Side-chain edits in a minibinder against a colicin-like immunity protein

The target is the self-protective colicin-like immunity protein from Lysinibacillus, or possibly one domain of it.

Target sequence: MINGQNVTSIIEKMKKLHINDPSITIYWDQLILEFNDVNDTIRFLDDCTEEEIGWLSSVFDDLAFKFQSKEYAECLKRLDEKYPDNVLSNLVELAESCID

Starting binder, 63 residues: SLKYEFAFYQLLNRARKIVRKGHMEGMTKAEIKAEVMKLVDKKFPQFVNDEAYLEALDYQLNQ

Backbone model:
């Protein structure tokens, strides 16, 4: 099960960084660890707000490489359709390329 | 616009990962920049000549 409070806490810390601060990678690593199960991750992401998806999209490529999952790629496609202003098509294409 | 700002942020994130990988593989800054610009040309064409973005990328390359 994904710890939603911990994910929210990490996002709040990311928000405090200057947009191009290299320290962001510390929080990317923490998010990647939180998203440890592909099915739990899909359920969590499907319930996220547009803003939350915007911040979490920072690790969507990392999760694509980690999960190598058709179901994950389909999740990103749904999110792209749901929140087109988040510009996720590049990440959908990447996730589809990672399917093993 | 909100769409511009989000796309800018997304490109910075993708570029940072390309830069880190390029350094680990021993690529030159010019080679890494060329790899980033392939992504920009293909998926983020609005930034090809965007001064704010190109300056931000330069910052990443010199980290």
């Amino acid at each position: 099960m994904i710890n939603g409070q911990n994910v929210t806490s990490i996002i709040e810390k990311m928000k405090k960084l200057h947009i191009n601060d290299p320290s962001i990678t510390i929080y990317w690593d923490q998010l990647i660890l939180e998203f440890n199960d592909v099915n739990d991750t899909i359920r969590f992401l499907d319930d996220c707000t547009e803003e939350e998806i915007g911040w979490l999209s920072s690790v969507f490529d990392d999760l694509a490489f980690k999960f190598q999952s058709k179901e994950y790629a389909e999740c990103l496609k749904r999110l792209d359709e749901k929140y087109p202003d988040n510009v996720l098509s590049n990440l959908v294409e990447l996730a589809e390329s990672c399917i093993d | 616009s909100l769409k511009y700002e989000f796309a800018f942020y997304q490109l910075l994130n993708r570029a940072r990962k390309i830069v880190r990988k390029g350094h680990m593989e021993g690529m030159t800054k010019a080679e890494i920049k060329a790899e980033v610009m392939k992504l920009v040309d293909k998926k983020f064409p609005q930034f090809v000549n965007d001064e704010a973005y190109l300056e931000a990328l330069d910052y990443q390359l010199n980290q």

The site is mostly helical. It offers nonpolar surface at target I19, W28, W55 and V87, polar groups at target N20, S58 and N90, and negative charge at target D29, D61, D62, D85 and E93. The starting binder meets it mainly through helix 1, with help from helix 2, the following loop and helix 3.

Nothing here is measured: the structures are predicted, and each effect on binding is a computed judgment of the modelled interface. Every variant is built on and compared with the best design so far, called the template. Residues belong to the binder unless marked as the target's.

1. What happens when helix 1 takes K3->R and A7->Y together? Result: Predicted affinity is much lower, and the starting design remains the template. R3 forms a salt bridge with target D85, and Y7 hydrogen-bonds to that residue's backbone. Further along, however, Y9 and Q10 lose hydrogen bonds to target S58, V87 and N90. The added bulk may disturb how the helix sits, though neither edit can be singled out.

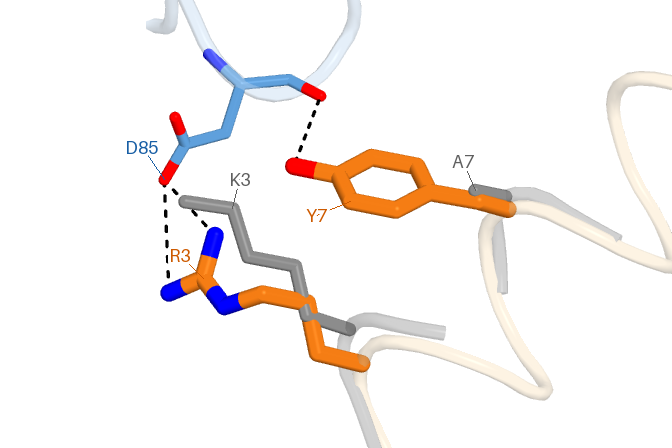
K3->R and A7->Y beside target D85, with old side chains in gray (laid onto the new pose), new ones in orange and the target residue in blue. Each close-up shows one of several predicted models, with close polar atoms joined by dashes; the text goes by what most predictions agree on, which may be fewer bonds.

2. What does one added hydroxyl do, through F44->Y in the loop after helix 2? Result: The edit is predicted to improve binding greatly, and Y44 enters the template. Both rings rest against target N90. The backbone of neighbouring K43 gains a hydrogen bond to target N90, while Q10 loses its own, and L2 reaches target D85. Tyrosine may settle the loop more favorably, but the contacts reveal no direct role for its hydroxyl.

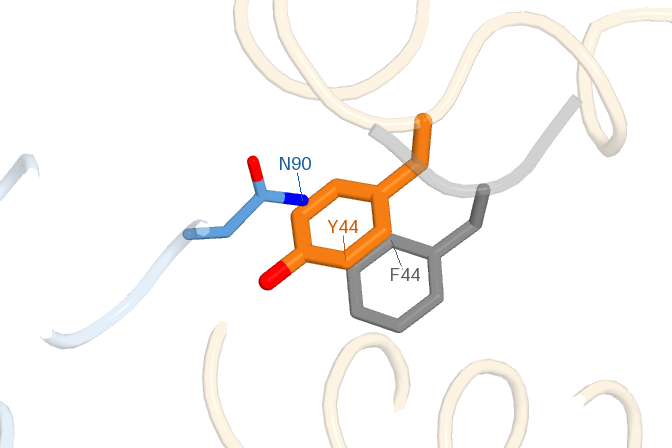
F44->Y next to target N90.

3. How does helix 1 fare with F6->H and R14->T? Result: The variant underperforms in silico and is set aside. F6 lies against target D85 and N86, whereas H6 meets target G54 and hydrogen-bonds to target W55. T14 replaces arginine's glancing contacts with a hydrogen bond to target D61. The binder moves, and K3 and Q10 lose contacts with target V87, which may outweigh the new bonds.

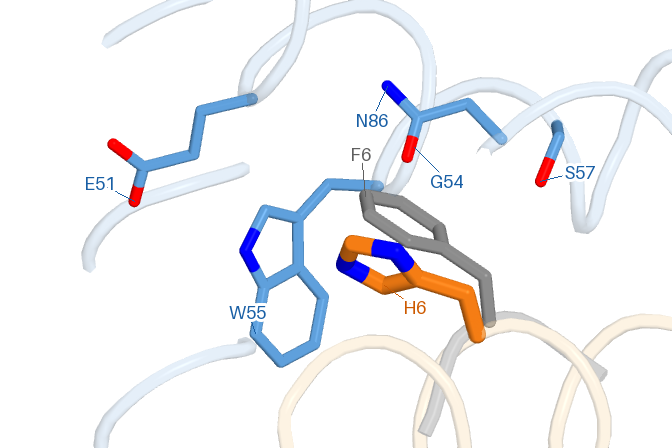
F6->H among target E51, G54, W55, S57 and N86.

4. Suppose two polar residues of helix 1 turn nonpolar, with Q10->A and R16->L? Result: Predicted affinity is about the same, so the template stands. Hydrogen bonds from Q10 to the target V87 backbone and from R16 to target N20 give way to faint contacts. As the binder resettles, L2, E5 and F6 meet target E51, I19 and W55 respectively, perhaps making up the difference.

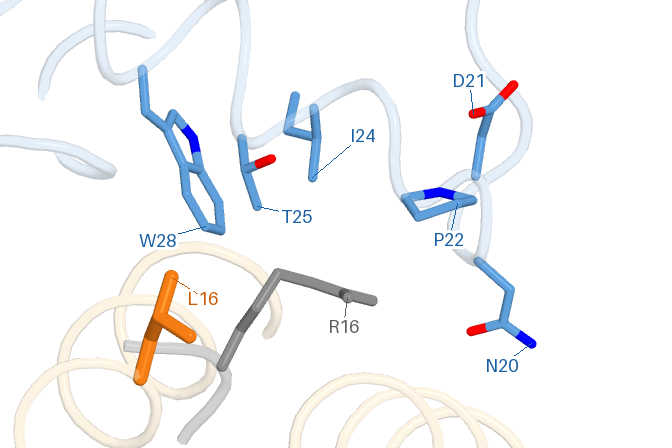
R16->L near target N20, P22, T25 and W28.

5. What if the loop carries a small hydroxyl side chain, Y44->T? Result: This is predicted to impair binding severely, and Y44 stays. Threonine loses the ring's contact with target N90 and finds no lasting replacement, while the binder changes position. A hydroxyl alone appears insufficient without the reach and flat surface of the ring.

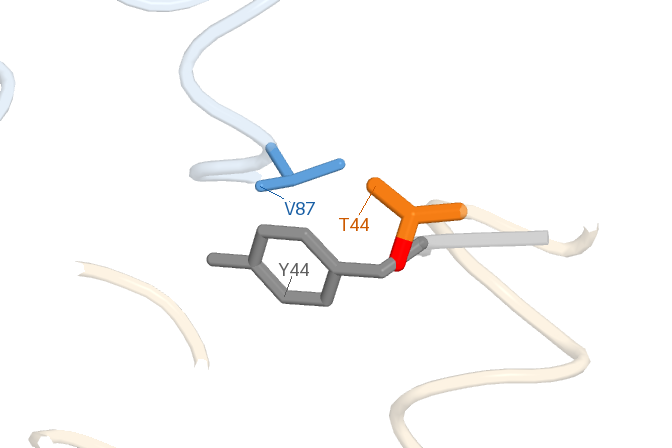
Y44->T, drawn with target V87.

6. What follows from K33->R in helix 2 and Q60->M in helix 3? Result: The variant ties with the template in silico, and neither edit is kept. Position 33 has no persistent partner in either form. M60 gives up glutamine's hydrogen bond to target N20, and L12 and A56 also let go of that residue, suggesting that these links contribute little.

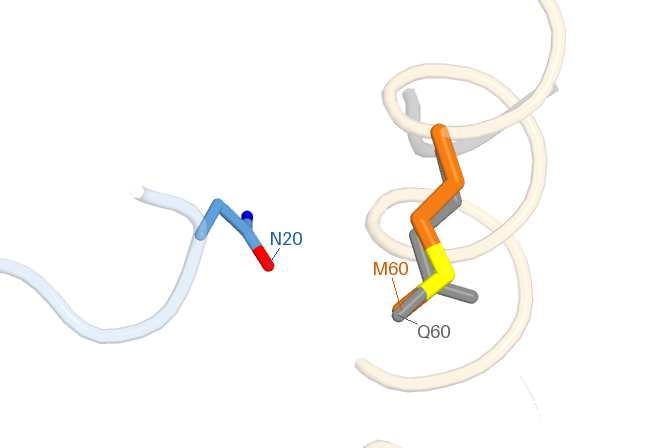
Q60->M alongside target N20.

7. And a larger ring in the loop, Y44->W? Result: Predicted affinity is far lower, so the template keeps tyrosine. W44 still lies against target N90 and also reaches target V87, while Q10 loses touch with target L91. The contacts do not readily explain so large a drop. Taken with phenylalanine and threonine, it suggests that the position needs both tyrosine's shape and its polar tip.

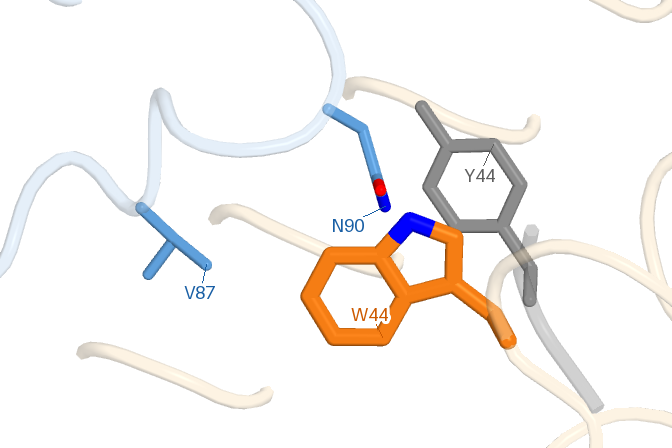
Y44->W with target V87 and N90.

8. How do K43->F in helix 2 and Y59->Q in helix 3 compare with the template? Result: The pair underperforms by a wide margin in silico and is dropped. F43 leans on target N90 but lacks K43's backbone hydrogen bond there and its salt bridge to target E93. Q59 loses the contact that tyrosine makes with target N20. The missing charge pair is a plausible cause, but either edit could be responsible.

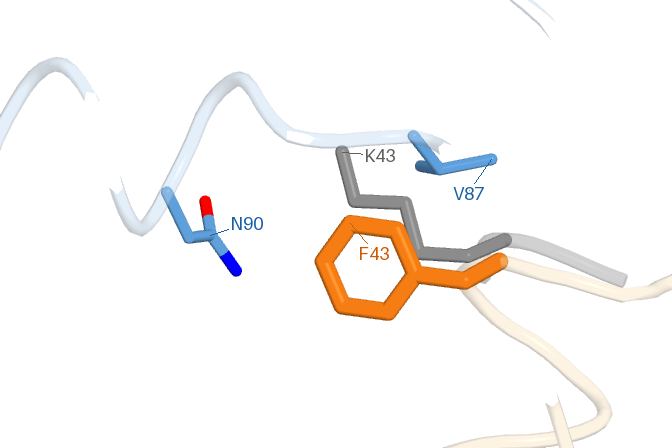
K43->F near target V87 and N90.

9. What comes of removing a helix 1 side chain altogether, R20->G? Result: Predicted binding is essentially unchanged, and R20 remains. The salt bridge to target D29 disappears, and glycine puts nothing in its place. Charge pairs at the edge of an interface often add little because water competes for both partners, which may be the case here.

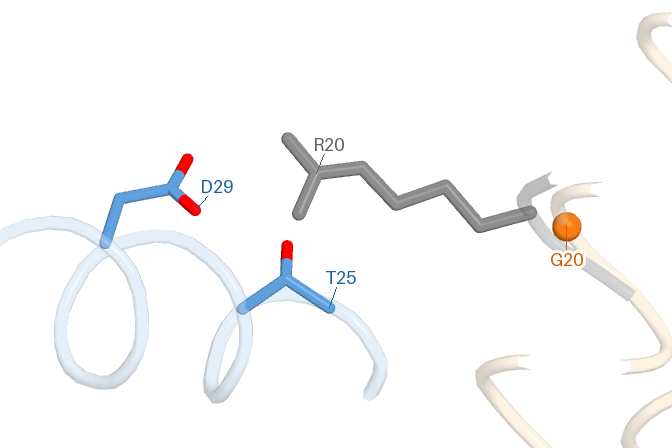
R20->G beside target T25 and D29.

10. What about exchanging a charge for a ring in helix 1, K17->Y? Result: The variant performs about as well as the template in silico and is not adopted. K17 forms salt bridges with target D61 and D62 and a hydrogen bond to the target S58 backbone. Y17 instead lies against target F65, and the repositioned binder brings F6 onto target W55. New nonpolar contact may offset the lost polar bonds.

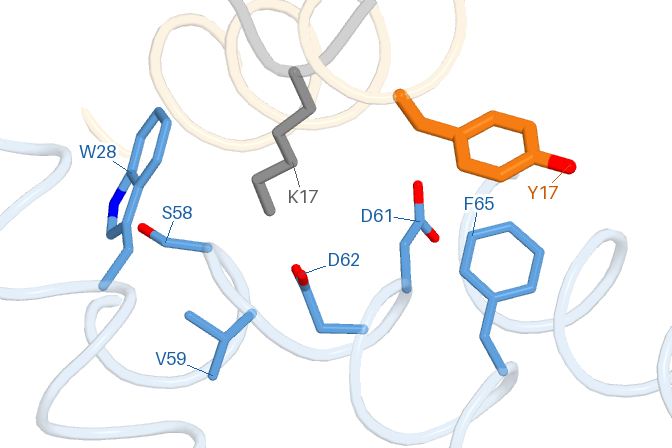
K17->Y among target W28, S58, D61, D62 and F65.

11. Does reversing a charge early in helix 1, K3->E, make a difference? Result: Predicted affinity holds level, and K3 stays. E3 keeps lysine's contact with target V87 but leaves target D85, as might be expected of two acids. Positive charge seems unnecessary at this position.

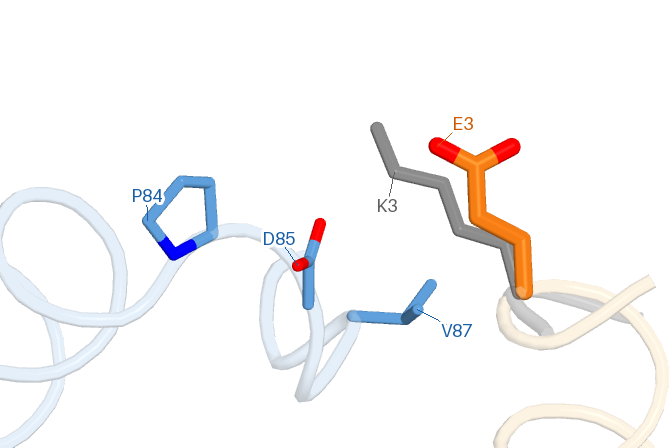
K3->E with target P84, D85 and V87.

12. How does the middle of helix 1 respond to L12->N? Result: No appreciable change in binding is predicted, so L12 is retained. Leucine rests against target I19 and N20, whereas asparagine hydrogen-bonds to target N20. Y9 also loses contact with target I19. The new polar bond may roughly balance the lost packing.

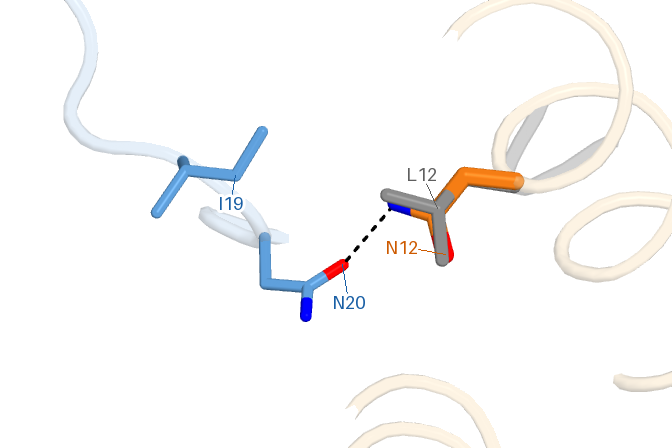
L12->N next to target I19 and N20.

13. What is the effect of L2->D, at the start of helix 1? Result: The edit is predicted to impair binding sharply, and the template keeps L2. Leucine touches target D85, while aspartate holds on to nothing, and Q10 and L12 lose contact with target L91 and I19 respectively. A likely reading is that a short acid both removes nonpolar surface and is repelled by target D85.

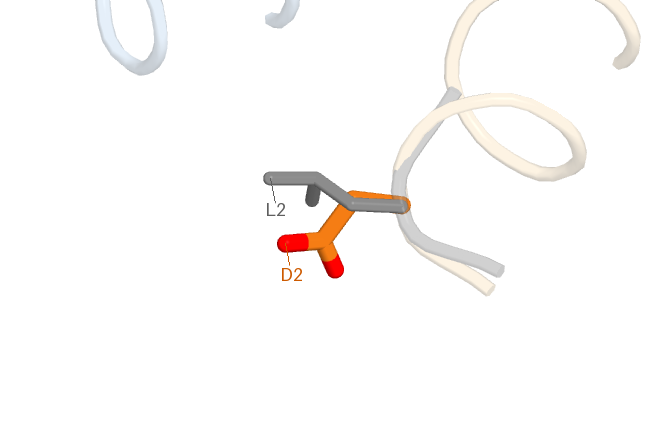
L2->D, with no target residue close enough to be drawn.

14. Where do R14->V in helix 1 and Y59->F in helix 3 lead? Result: Predicted affinity is much lower, and both edits are discarded. R14 grazes target D61, N90, L91 and L94, but valine brushes only the first. F59 loses tyrosine's contact with target N20, and the binder sits differently. Each position has now figured in two unfavorable pairs, yet neither has been changed alone.

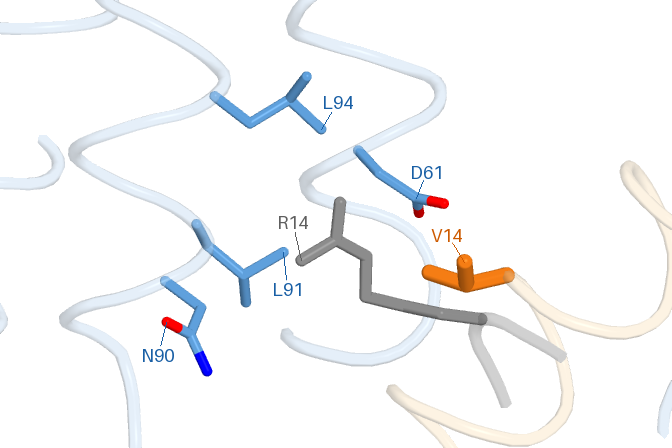
R14->V near target D61, N90, L91 and L94.

15. What do E5->V in helix 1 and L61->I in helix 3 do together? Result: The variant outperforms the template in silico and replaces it, carrying both edits forward. E5 has no regular partner, whereas V5 sits against target W55; position 61 has none before or after. The binder shifts, bringing L2 from target D85 to target E51 and W55, and putting Y4 on target I19 as L12 leaves it. Covering the tryptophan with nonpolar side chains may explain the gain, though an indirect effect of I61 cannot be excluded.

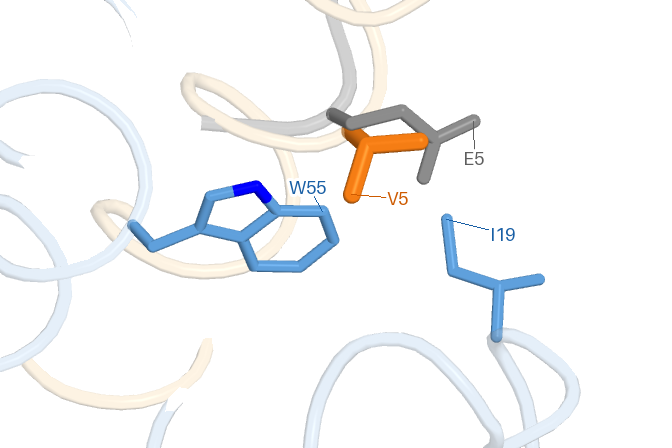
E5->V beside target I19 and W55.

16. What if helix 1 now receives Y9->L and K17->E? Result: The pair is predicted to impair binding and is not kept. Y9 spans target I19, I24, W28 and W55, while leucine reaches only the tryptophans. E17 loses the salt bridges to target D61 and D62. Since K17->Y is tolerated on the earlier template, charge repulsion or the smaller side chain at position 9 seems a likelier cause than the lost bridges alone.

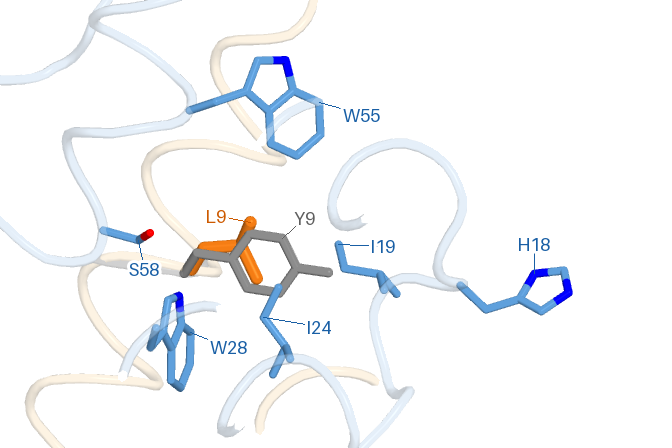
Y9->L among target I19, I24, W28 and W55.

17. How about A7->K in helix 1, with Q63->S at the chain's end? Result: Predicted affinity scarcely moves, leaving the template as it is. K7 touches target V87 as alanine does, although Q10 loses its hydrogen bond to that residue's backbone. Position 63 stays out of the interface. The flexible stem of lysine can apparently stand in for alanine's methyl group.

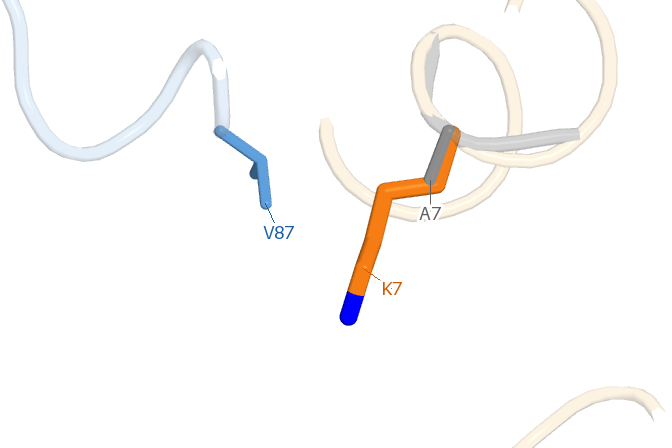
A7->K alongside target V87.

18. And if Q63->S is paired with V5->T in helix 1? Result: The variant matches the template in silico, and V5 and Q63 remain. Threonine, branched like valine, keeps the contact with target W55 and adds target I19, while S63 again finds no partner. This suggests that a compact, uncharged side chain serves at position 5 without being wholly nonpolar.

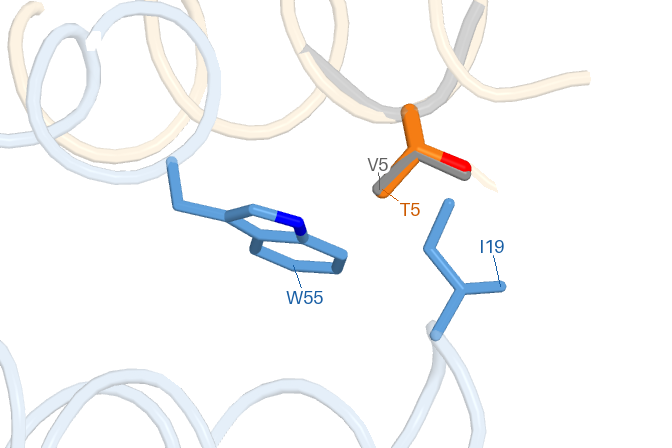
V5->T with target I19 and W55.

19. What does neutralizing an acid in helix 3, E55->Q, do? Result: Binding is predicted to stay about the same, and the template is unchanged. Neither side chain engages the target consistently, which probably explains why the charge matters so little.

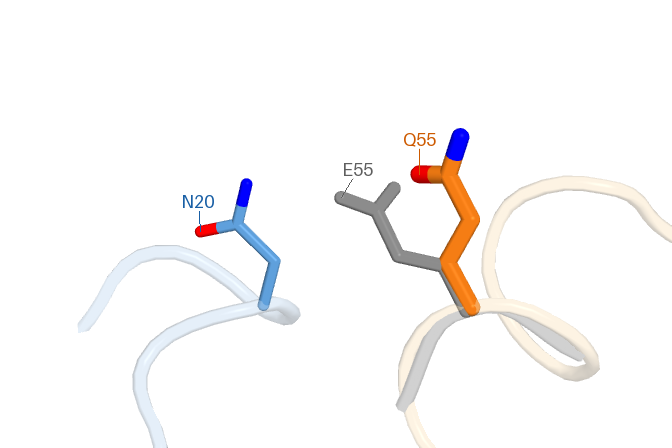
E55->Q, drawn with target N20.

The best design overall is variant 15, which carries E5->V, F44->Y and L61->I. Its predicted affinity is far higher than that of the start, and its interface is modelled with confidence.

Final sequence: SLKYVFAFYQLLNRARKIVRKGHMEGMTKAEIKAEVMKLVDKKYPQFVNDEAYLEALDYQINQ

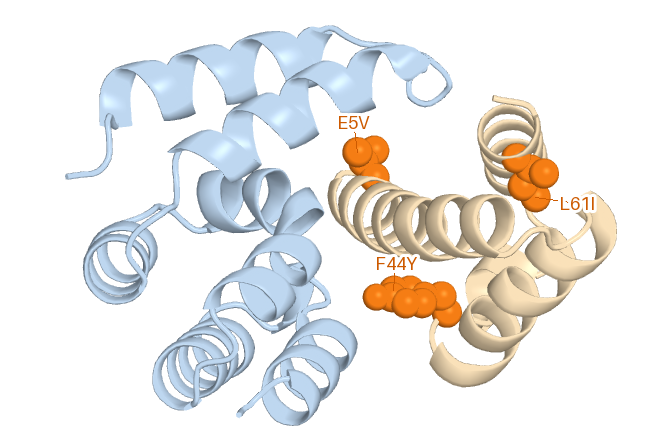
The whole final complex, with the target in pale blue, the binder in pale orange and the side chains that differ from the start as orange spheres.

What, then, does this target want from a binder? The predictions favor a helix 1 that begins with a nonpolar face: L2, V5, F6 and Y9 gather around target W55, while Y4, F8 and Y9 cover target I19. Valine or threonine suits position 5. Further along, the modelled contacts turn polar. Q10 hydrogen-bonds to target S57 and the backbone of target N86 and V87, N13 and K17 engage target D61 and D62, and R16 pairs with target D29. Several of these polar side chains appear replaceable, as does R20.

Outside that helix, the clearest computed preference is for tyrosine at position 44, against target N90, next to the salt bridge from K43 to target E93. The predictions argue against phenylalanine, threonine or tryptophan at position 44, and against aspartate at position 2. More tentatively, because the evidence comes from paired edits, they favor keeping F6, Y9, R14, K43 and Y59, avoiding R3 together with Y7, and keeping negative charge off position 17, where it would face the target's acids.